# Substitutions in a helical minibinder against a Flavobacteriaceae cupin protein

A phenylalanine on a strand of the target offered its aromatic ring to the binder, with methionines on a nearby strand extending the nonpolar surface. The target was a cupin domain-containing protein from Flavobacteriaceae, and the binder was a 74-residue minibinder with three helices.

Target sequence: MKQLLRFALCTALVLAVFGCKESAPATPADQSTPEAPETPKVASLEIDPLTDPLVVGKDYIQMFSDTLGVQMYLMTMKPGDSVGLHVHPDHTVYVLEGGKLMLYLDGTETMEMELPTGAGFVSGPLTDAATNIGDTEIQLIISEIYRPRE

Starting binder sequence: SKRVRDLLKALLEVAKDAAENGVDEKLVKKVEREAAKLEKEAEGASPETQEKVANIITMVETFLPSVLALAQAQ

Computed backbone of the complex, before any changes:
Amino acid sequence: MKQLLRFALCTALVLAVFGCKESAPATPADQSTPEAPETPKVASLEIDPLTDPLVVGKDYIQMFSDTLGVQMYLMTMKPGDSVGLHVHPDHTVYVLEGGKLMLYLDGTETMEMELPTGAGFVSGPLTDAATNIGDTEIQLIISEIYRPRE
Amino acid sequence: SKRVRDLLKALLEVAKDAAENGVDEKLVKKVEREAAKLEKEAEGASPETQEKVANIITMVETFLPSVLALAQAQ
């Protein structure tokens, strides 16, 4: 039996705009150039090994594939496991087995976050660190996308 | 900054609430409209701040549909 649910919590999602520091005017991005083509993309940049997810998280990673400018892997974190600061390119996350993290995301303080099994997201580049603070094993399928955007 | 944290906390509260009470298409569309306003208001901010706002919006806008799809598969 499917259930439709009713909510009015969207207002909280707009708060980040009010923290803008720089007041300089900006113009919207223009992407009319075909294949902004040789422009530097994340995949054409040097990857710093001190912040590379595959280096920093090496103890928790089972590589699936590294091809087409994409690194796809399983990250497994047992209770108490911790991954230090690392920098993602454009990336995807699928929560294969959920749990509770202490999570740092660039621009925030650390926070506790519950990851629902079966959820996921796509994000642009960001820095994070995480600790499994729950009682269960967490499993994430992650793709690091170093292939340039168009 | 504090405002980026507040957005991420709001995202987590929405995700938590969705796990308990669900997400419908109306909520997803409302979030999309508010995100567009937020991105527009951020146009006066530094390029770094604009990028962070865009990344958070993309993460939220891709996360909520995944939670909706998960609930519908039950």
């Amino acid at each position: 039996m499917k259930q439709l649910l009713r909510f009015a919590l969207c207002t909280a999602l707009v708060l980040a705009v009010f923290g803008c520091k720089e007041s300089a005017p900006a113009t919207p991005a223009d992407q009319s150039t075909p294949e902004a083509p040789e422009t530097p993309k994340v995949a054409s940049l040097e990857i710093d090994p001190l912040t590379d997810p595959l280096v920093v998280g090496k103890d928790y990673i089972q590589m699936f594939s590294d091809t087409l400018g994409v690194q796809m892997y399983l990250m497994t974190m047992k209770p108490g496991d911790s991954v230090g600061l690392h920098v993602h390119p454009d990336h995807t996350v699928y929560v294969l087995e959920g749990g509770k993290l202490m999570l740092y995301l660039d621009g925030t303080e650390t926070m506790e976050m519950e990851l629902p099994t079966g959820a996921g997201f796509v994000s642009g580049p960001l820095t994070d660190a995480a600790t499994n603070i729950g009682d269960t094993e967490i499993q994430l399928i992650i793709s690091e996308i170093y292939r340039p955007r168009e | 900054s504090k405002r980026v944290r507040d957005l991420l906390k709001a995202l987590l509260e929405v995700a938590k609430d969705a796990a308990e009470n669900g997400v419908d298409e109306k909520l997803v569309k409302k979030v999309e409209r508010e995100a567009a306003k937020l991105e527009k208001e951020a146009e006066g901010a530094s390029p770094e701040t604009q990028e962070k706002v865009a990344n958070i919006i993309t993460m939220v806008e891709t996360f909520l549909p995944s939670v909706l799809a998960l609930a519908q598969a039950q």

Nothing here was measured: the structures were predicted, and each effect on binding was a computational judgment of the modelled interface.

At the start, binder helix 3 laid M59, T62 and F63 against target F121, while L8 and L12 of helix 1 met the patch around target M111 and M113. Each variant was made from, and compared with, the best design so far, called the reference.

## S1->Y

Binder S1, in the loop before helix 1, made a backbone-to-backbone hydrogen bond with target G107. With tyrosine there, the variant ranked lower and was set aside. It could not be placed reliably on the target. A backbone bond needs no particular side chain, so the ring may simply have been awkward beside the target loop.

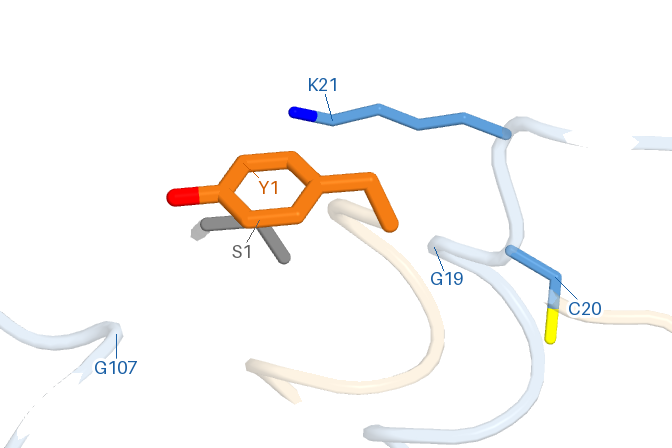
S1->Y overlaid on the reference pose near target G107 and C20, with the old side chain gray, the new one orange and target residues blue. In every panel, a dashed line is a polar contact in that particular model; some don't hold up in repeat predictions, and the text doesn't count them.

## V4->R

V4 in binder helix 1 only grazed target T108. Arginine was predicted to be tolerated, with no gain to change the reference. R4 brushed target D106, the pose shifted, and binder S66 stopped packing against target G120. No salt bridge with the aspartate appeared, which may explain why the charge added nothing.

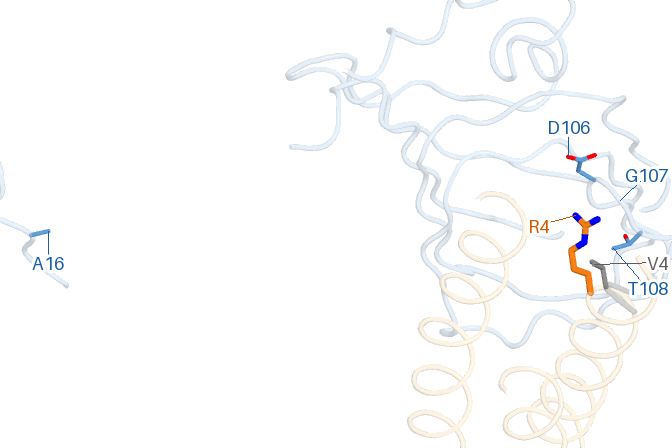
V4->R beside target D106, G107 and T108.

## A42->W

A42 sat in binder helix 2, with no persistent contact to the target. Tryptophan was expected to reduce affinity sharply and was not kept. No dependable pose emerged; such a large ring may have disrupted packing between the binder's own helices.

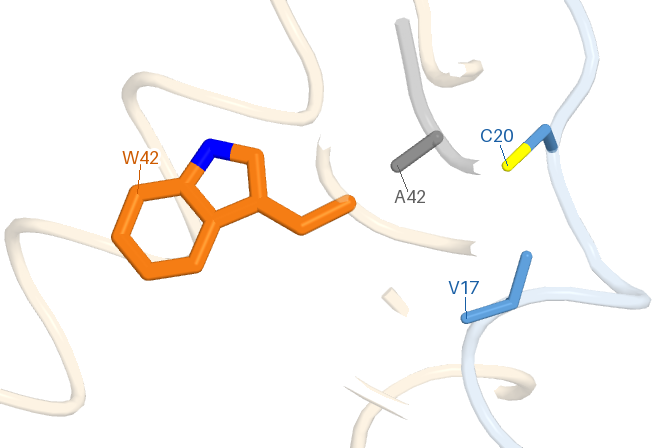
A42->W overlaid on the reference pose, with target V17 and C20.

## V31->S and L38->Y

Neither V31 nor L38, both in binder helix 2, engaged the target steadily. The double substitution ranked far lower and was dropped, its binding geometry uncertain. Both changes put hydroxyl groups where aliphatic side chains had been, possibly weakening the binder's core, but their effects could not be separated.

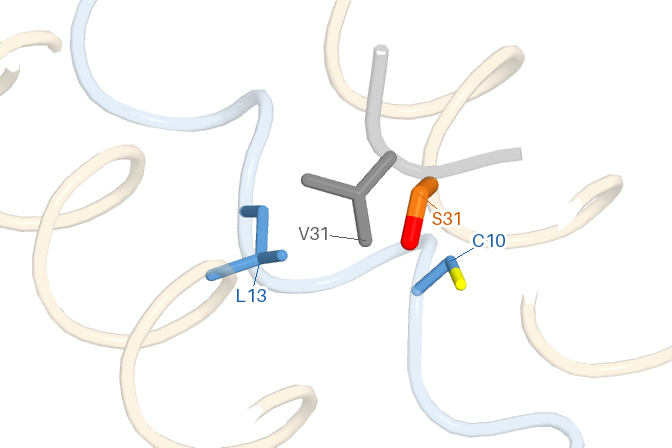
V31->S overlaid on the reference pose, with target C10 and L13.

## D17->H and L27->Q

Binder D17 in helix 1 had no regular target partner, and L27 in helix 2 lightly touched target F7. The ranking hardly moved with this pair, so the reference stood. Neither H17 nor Q27 held a target contact, and in the shifted pose binder S66 lost its packing on target G120. The touch on F7 appeared dispensable.

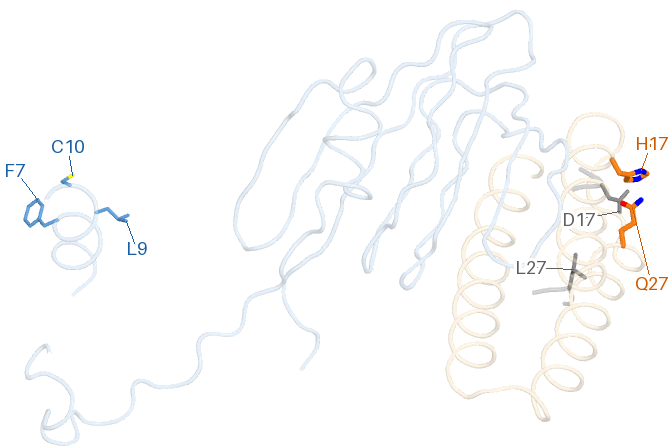
D17->H and L27->Q, with target F7, L9 and C10.

## K29->A

K29 in binder helix 2 made no lasting target contact. Trimming it to alanine was predicted to be neutral, and the change was not carried forward. A29 also stayed off the target, although the pose moved and binder L12 reached target E114. The lysine probably contributed little to either fold or interface.

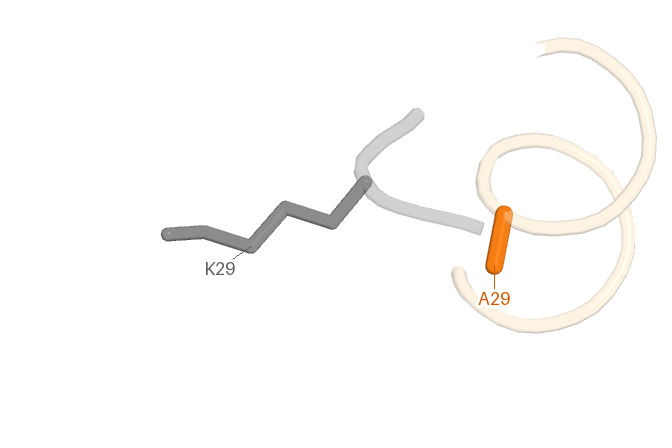
K29->A, with the earlier binder overlaid on the new pose and no target residue close enough to draw.

## S66->H

S66 in binder helix 3 nestled against target A119 and G120 and hydrogen-bonded to the G120 backbone. Histidine was predicted to be severely damaging, and serine stayed. The variant had no trustworthy pose. A small hydroxyl can approach a strand's backbone closely, whereas an imidazole ring probably could not fit or make the same bond.

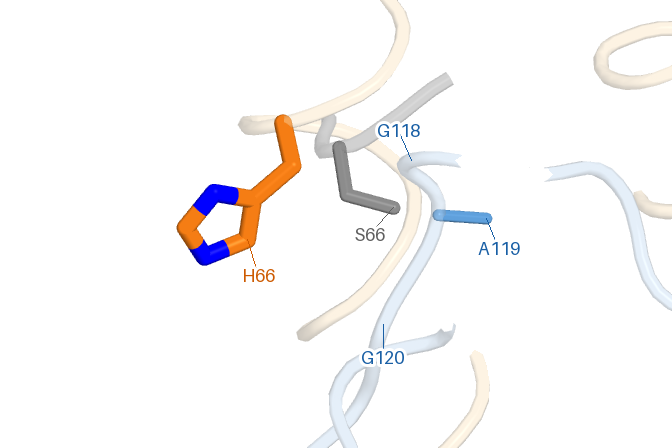
S66->H overlaid on the reference pose beside target G118, A119 and G120.

## L12->S

L12 in binder helix 1 rested on target M111 and M113. Serine was expected to enhance affinity, and this variant became the reference. S12 kept contact with M113 and hydrogen-bonded to the backbone of target E114. The pose shifted, bringing binder A15 against target E114 and P116, and binder K16 against E114. The smaller, polar residue apparently let helix 1 settle along the strand.

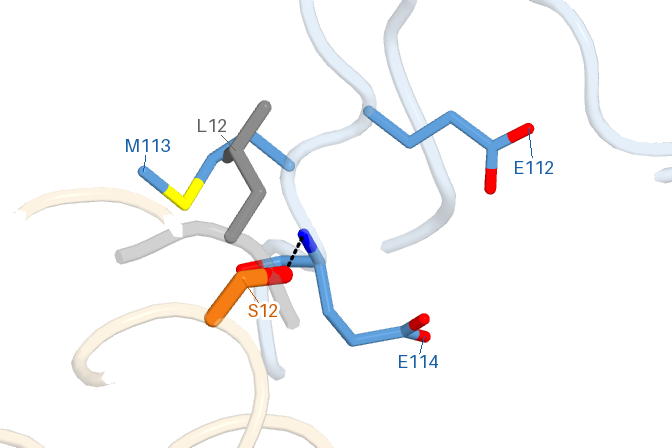
L12->S beside target E112, M113 and E114, with the earlier binder overlaid on the new pose.

## V4->I and L8->V

In binder helix 1, V4 now leaned on target T108, and L8 on target M111 and M113. Together the substitutions ranked about level with the reference, which was retained. I4 still met T108, while V8 kept M111 but not M113. This stretch seemed to accept modest changes in aliphatic size, though opposing effects could have cancelled.

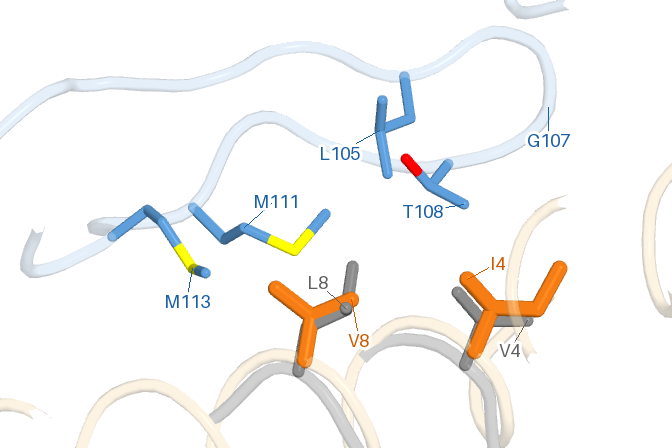
V4->I and L8->V among target L105, T108, M111 and M113.

## L8->V and E48->V

Binder L8, against target M111 and M113, was again shortened, this time alongside a change at E48, a helix 3 residue without a steady target contact. The combination ranked higher, and both substitutions were carried forward. V8 touched M111, and V48 stayed off the target. Packing was lost between binder K52, N55 and S66 and target D106, L126 and G120, respectively. These contacts did not explain the gain, and neither substitution was tested alone.

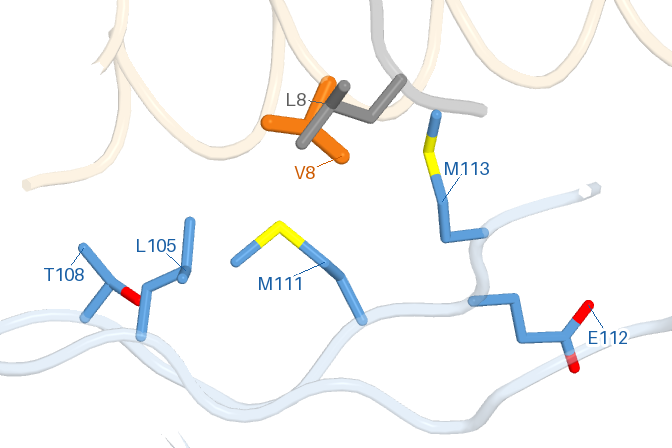
L8->V with target L105, T108, M111 and M113.

## A15->L

A15 in binder helix 1 lay against target E114 and P116. Leucine was predicted to be advantageous and joined the reference. Binder L15 packed against target M113 and P116, while binder R5 gained packing on target E109, and binder I56 on target L126. Binder L11 and F63 lost contact with M113, and S12 lost its bond to the E114 backbone. Better coverage of the nonpolar methionine and proline surface plausibly outweighed those losses.

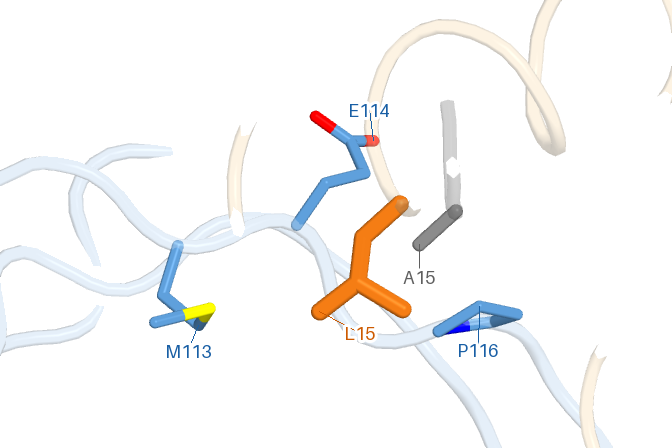
A15->L beside target M113, E114 and P116.

## E39->Q and T49->V

Binder E39 in helix 2 and T49 in helix 3 both lacked stable target contacts. Replacing them was expected to reduce affinity, so neither change was kept. Q39 and V49 remained off the interface, and binder R5 gained contact with target M111. Nothing in the contacts accounted for the decline or singled out either substitution.

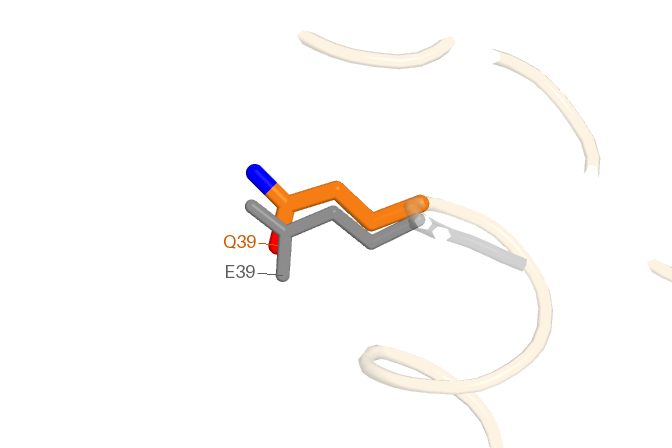
E39->Q, with no target residue close enough to draw.

## V31->F

Binder V31, still without a target partner in helix 2, was now changed alone. The phenylalanine variant ranked far lower and was discarded. F31 made no steady target contact, although binder S12 bonded to the backbone of target E112 and binder V67 reached target P116. Those additions did not explain the loss; the ring may have strained the helical bundle.

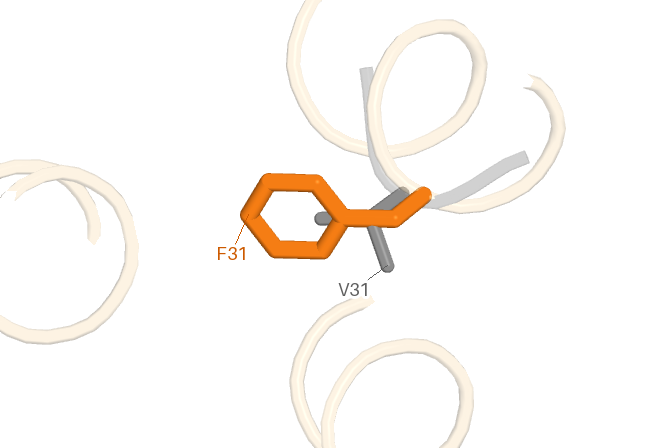
V31->F, with the earlier binder overlaid on the new pose and no target residue within drawing range.

## V28->I

V28 in binder helix 2 had no consistent contact with the target. Isoleucine was predicted to be highly damaging, leaving the reference unchanged. No reliable complex was obtained. Tight packing inside the binder might explain such sensitivity to one extra methylene group, but the cause remained unclear.

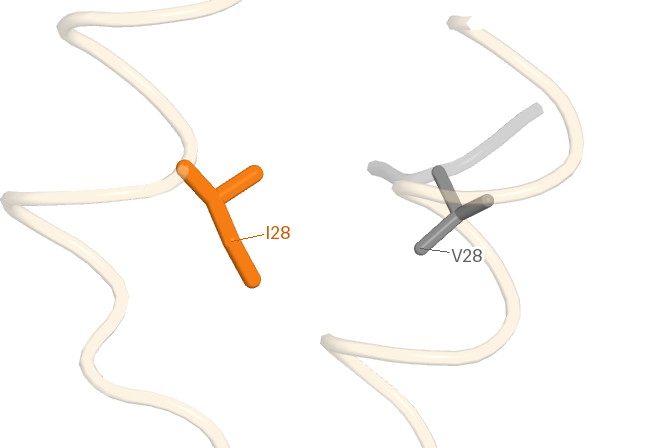
V28->I overlaid on the reference pose, with no target residue near enough to show.

## E41->K

E41, also in binder helix 2, held no steady target contact. Reversing its charge was expected to reduce affinity greatly, and glutamate was retained. The variant's placement was uncertain, so contacts offered no explanation. Lysine may have upset the charge balance along an already lysine-rich helix.

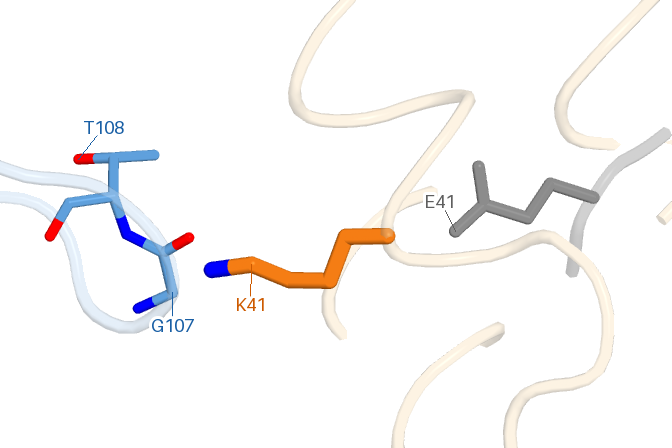
E41->K overlaid on the reference pose, with target G107 and T108.

## K52->Y

K52 in binder helix 3 formed a salt bridge with target D106. Tyrosine ranked far below the reference and was rejected. No convincing pose was found. The substitution removed the positive charge facing an acidic loop, and a rigid ring may also have fitted poorly where a flexible chain had been.

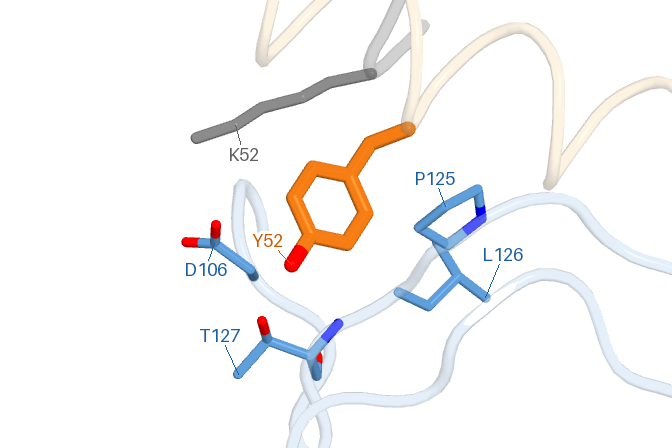
K52->Y overlaid on the reference pose near target D106, P125 and L126.

## F63->L

F63 in binder helix 3 spanned target L115, P116, A119, G120 and F121. Leucine was predicted to be damaging, so phenylalanine remained. L63 reached only F121. Binder S12 gained a bond to the target E112 backbone, binder N55 replaced I56 against target L126, and binder V8 lost target L105. Leucine was probably too small to cover the surface beneath the ring.

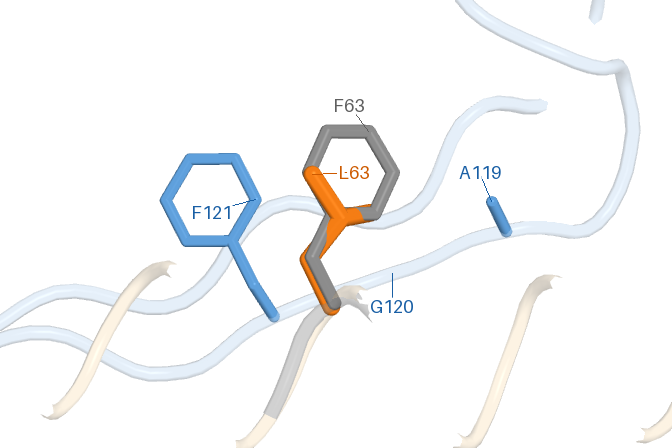
F63->L beside target A119, G120 and F121, with the earlier binder overlaid on the new pose.

## The final design and the target's preferences

The best design carried L8->V, L12->S, A15->L and E48->V. It ranked far higher than the starting design, and its interface was predicted with confidence.

Final binder sequence: SKRVRDLVKALSEVLKDAAENGVDEKLVKKVEREAAKLEKEAEGASPVTQEKVANIITMVETFLPSVLALAQAQ

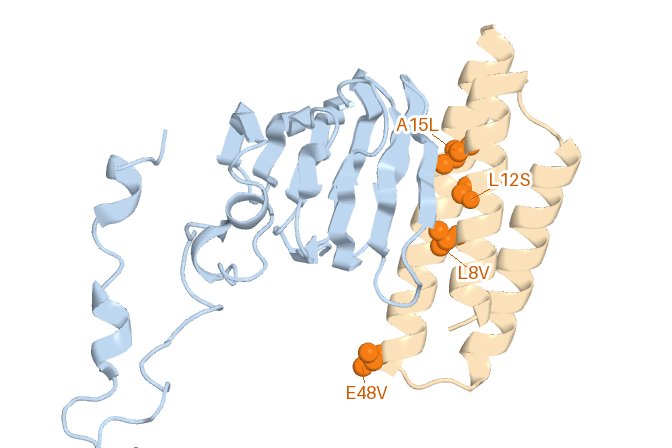
The final complex, with the target pale blue, the binder pale orange and side chains that differ from the start as orange spheres.

The predictions favored two helices covering the target's nonpolar strand surface. On binder helix 3, M59, T62 and F63 gathered around target F121, and position 63 did better with an aromatic ring than with leucine. Binder N55, T62 and S66 hydrogen-bonded to the backbone of target P125, V122 and G120, respectively, with small serine strongly preferred over histidine at 66.

On binder helix 1, the favored pattern was an aliphatic residue at 8 against target M111, a small polar residue at 12 beside target M113, and leucine at 15 over target M113 and P116. At the target's acidic loop, binder K52 paired with D106 and binder R5 with E109, suggesting positive charges at both positions, although only K52 was tested.

The predictions disfavored bulky rings at binder positions 1, 52 and 66. They also argued for care away from the interface: variants altering V28, V31, E41 or A42 in binder helix 2 fared much worse, possibly because that helix held the other two in position.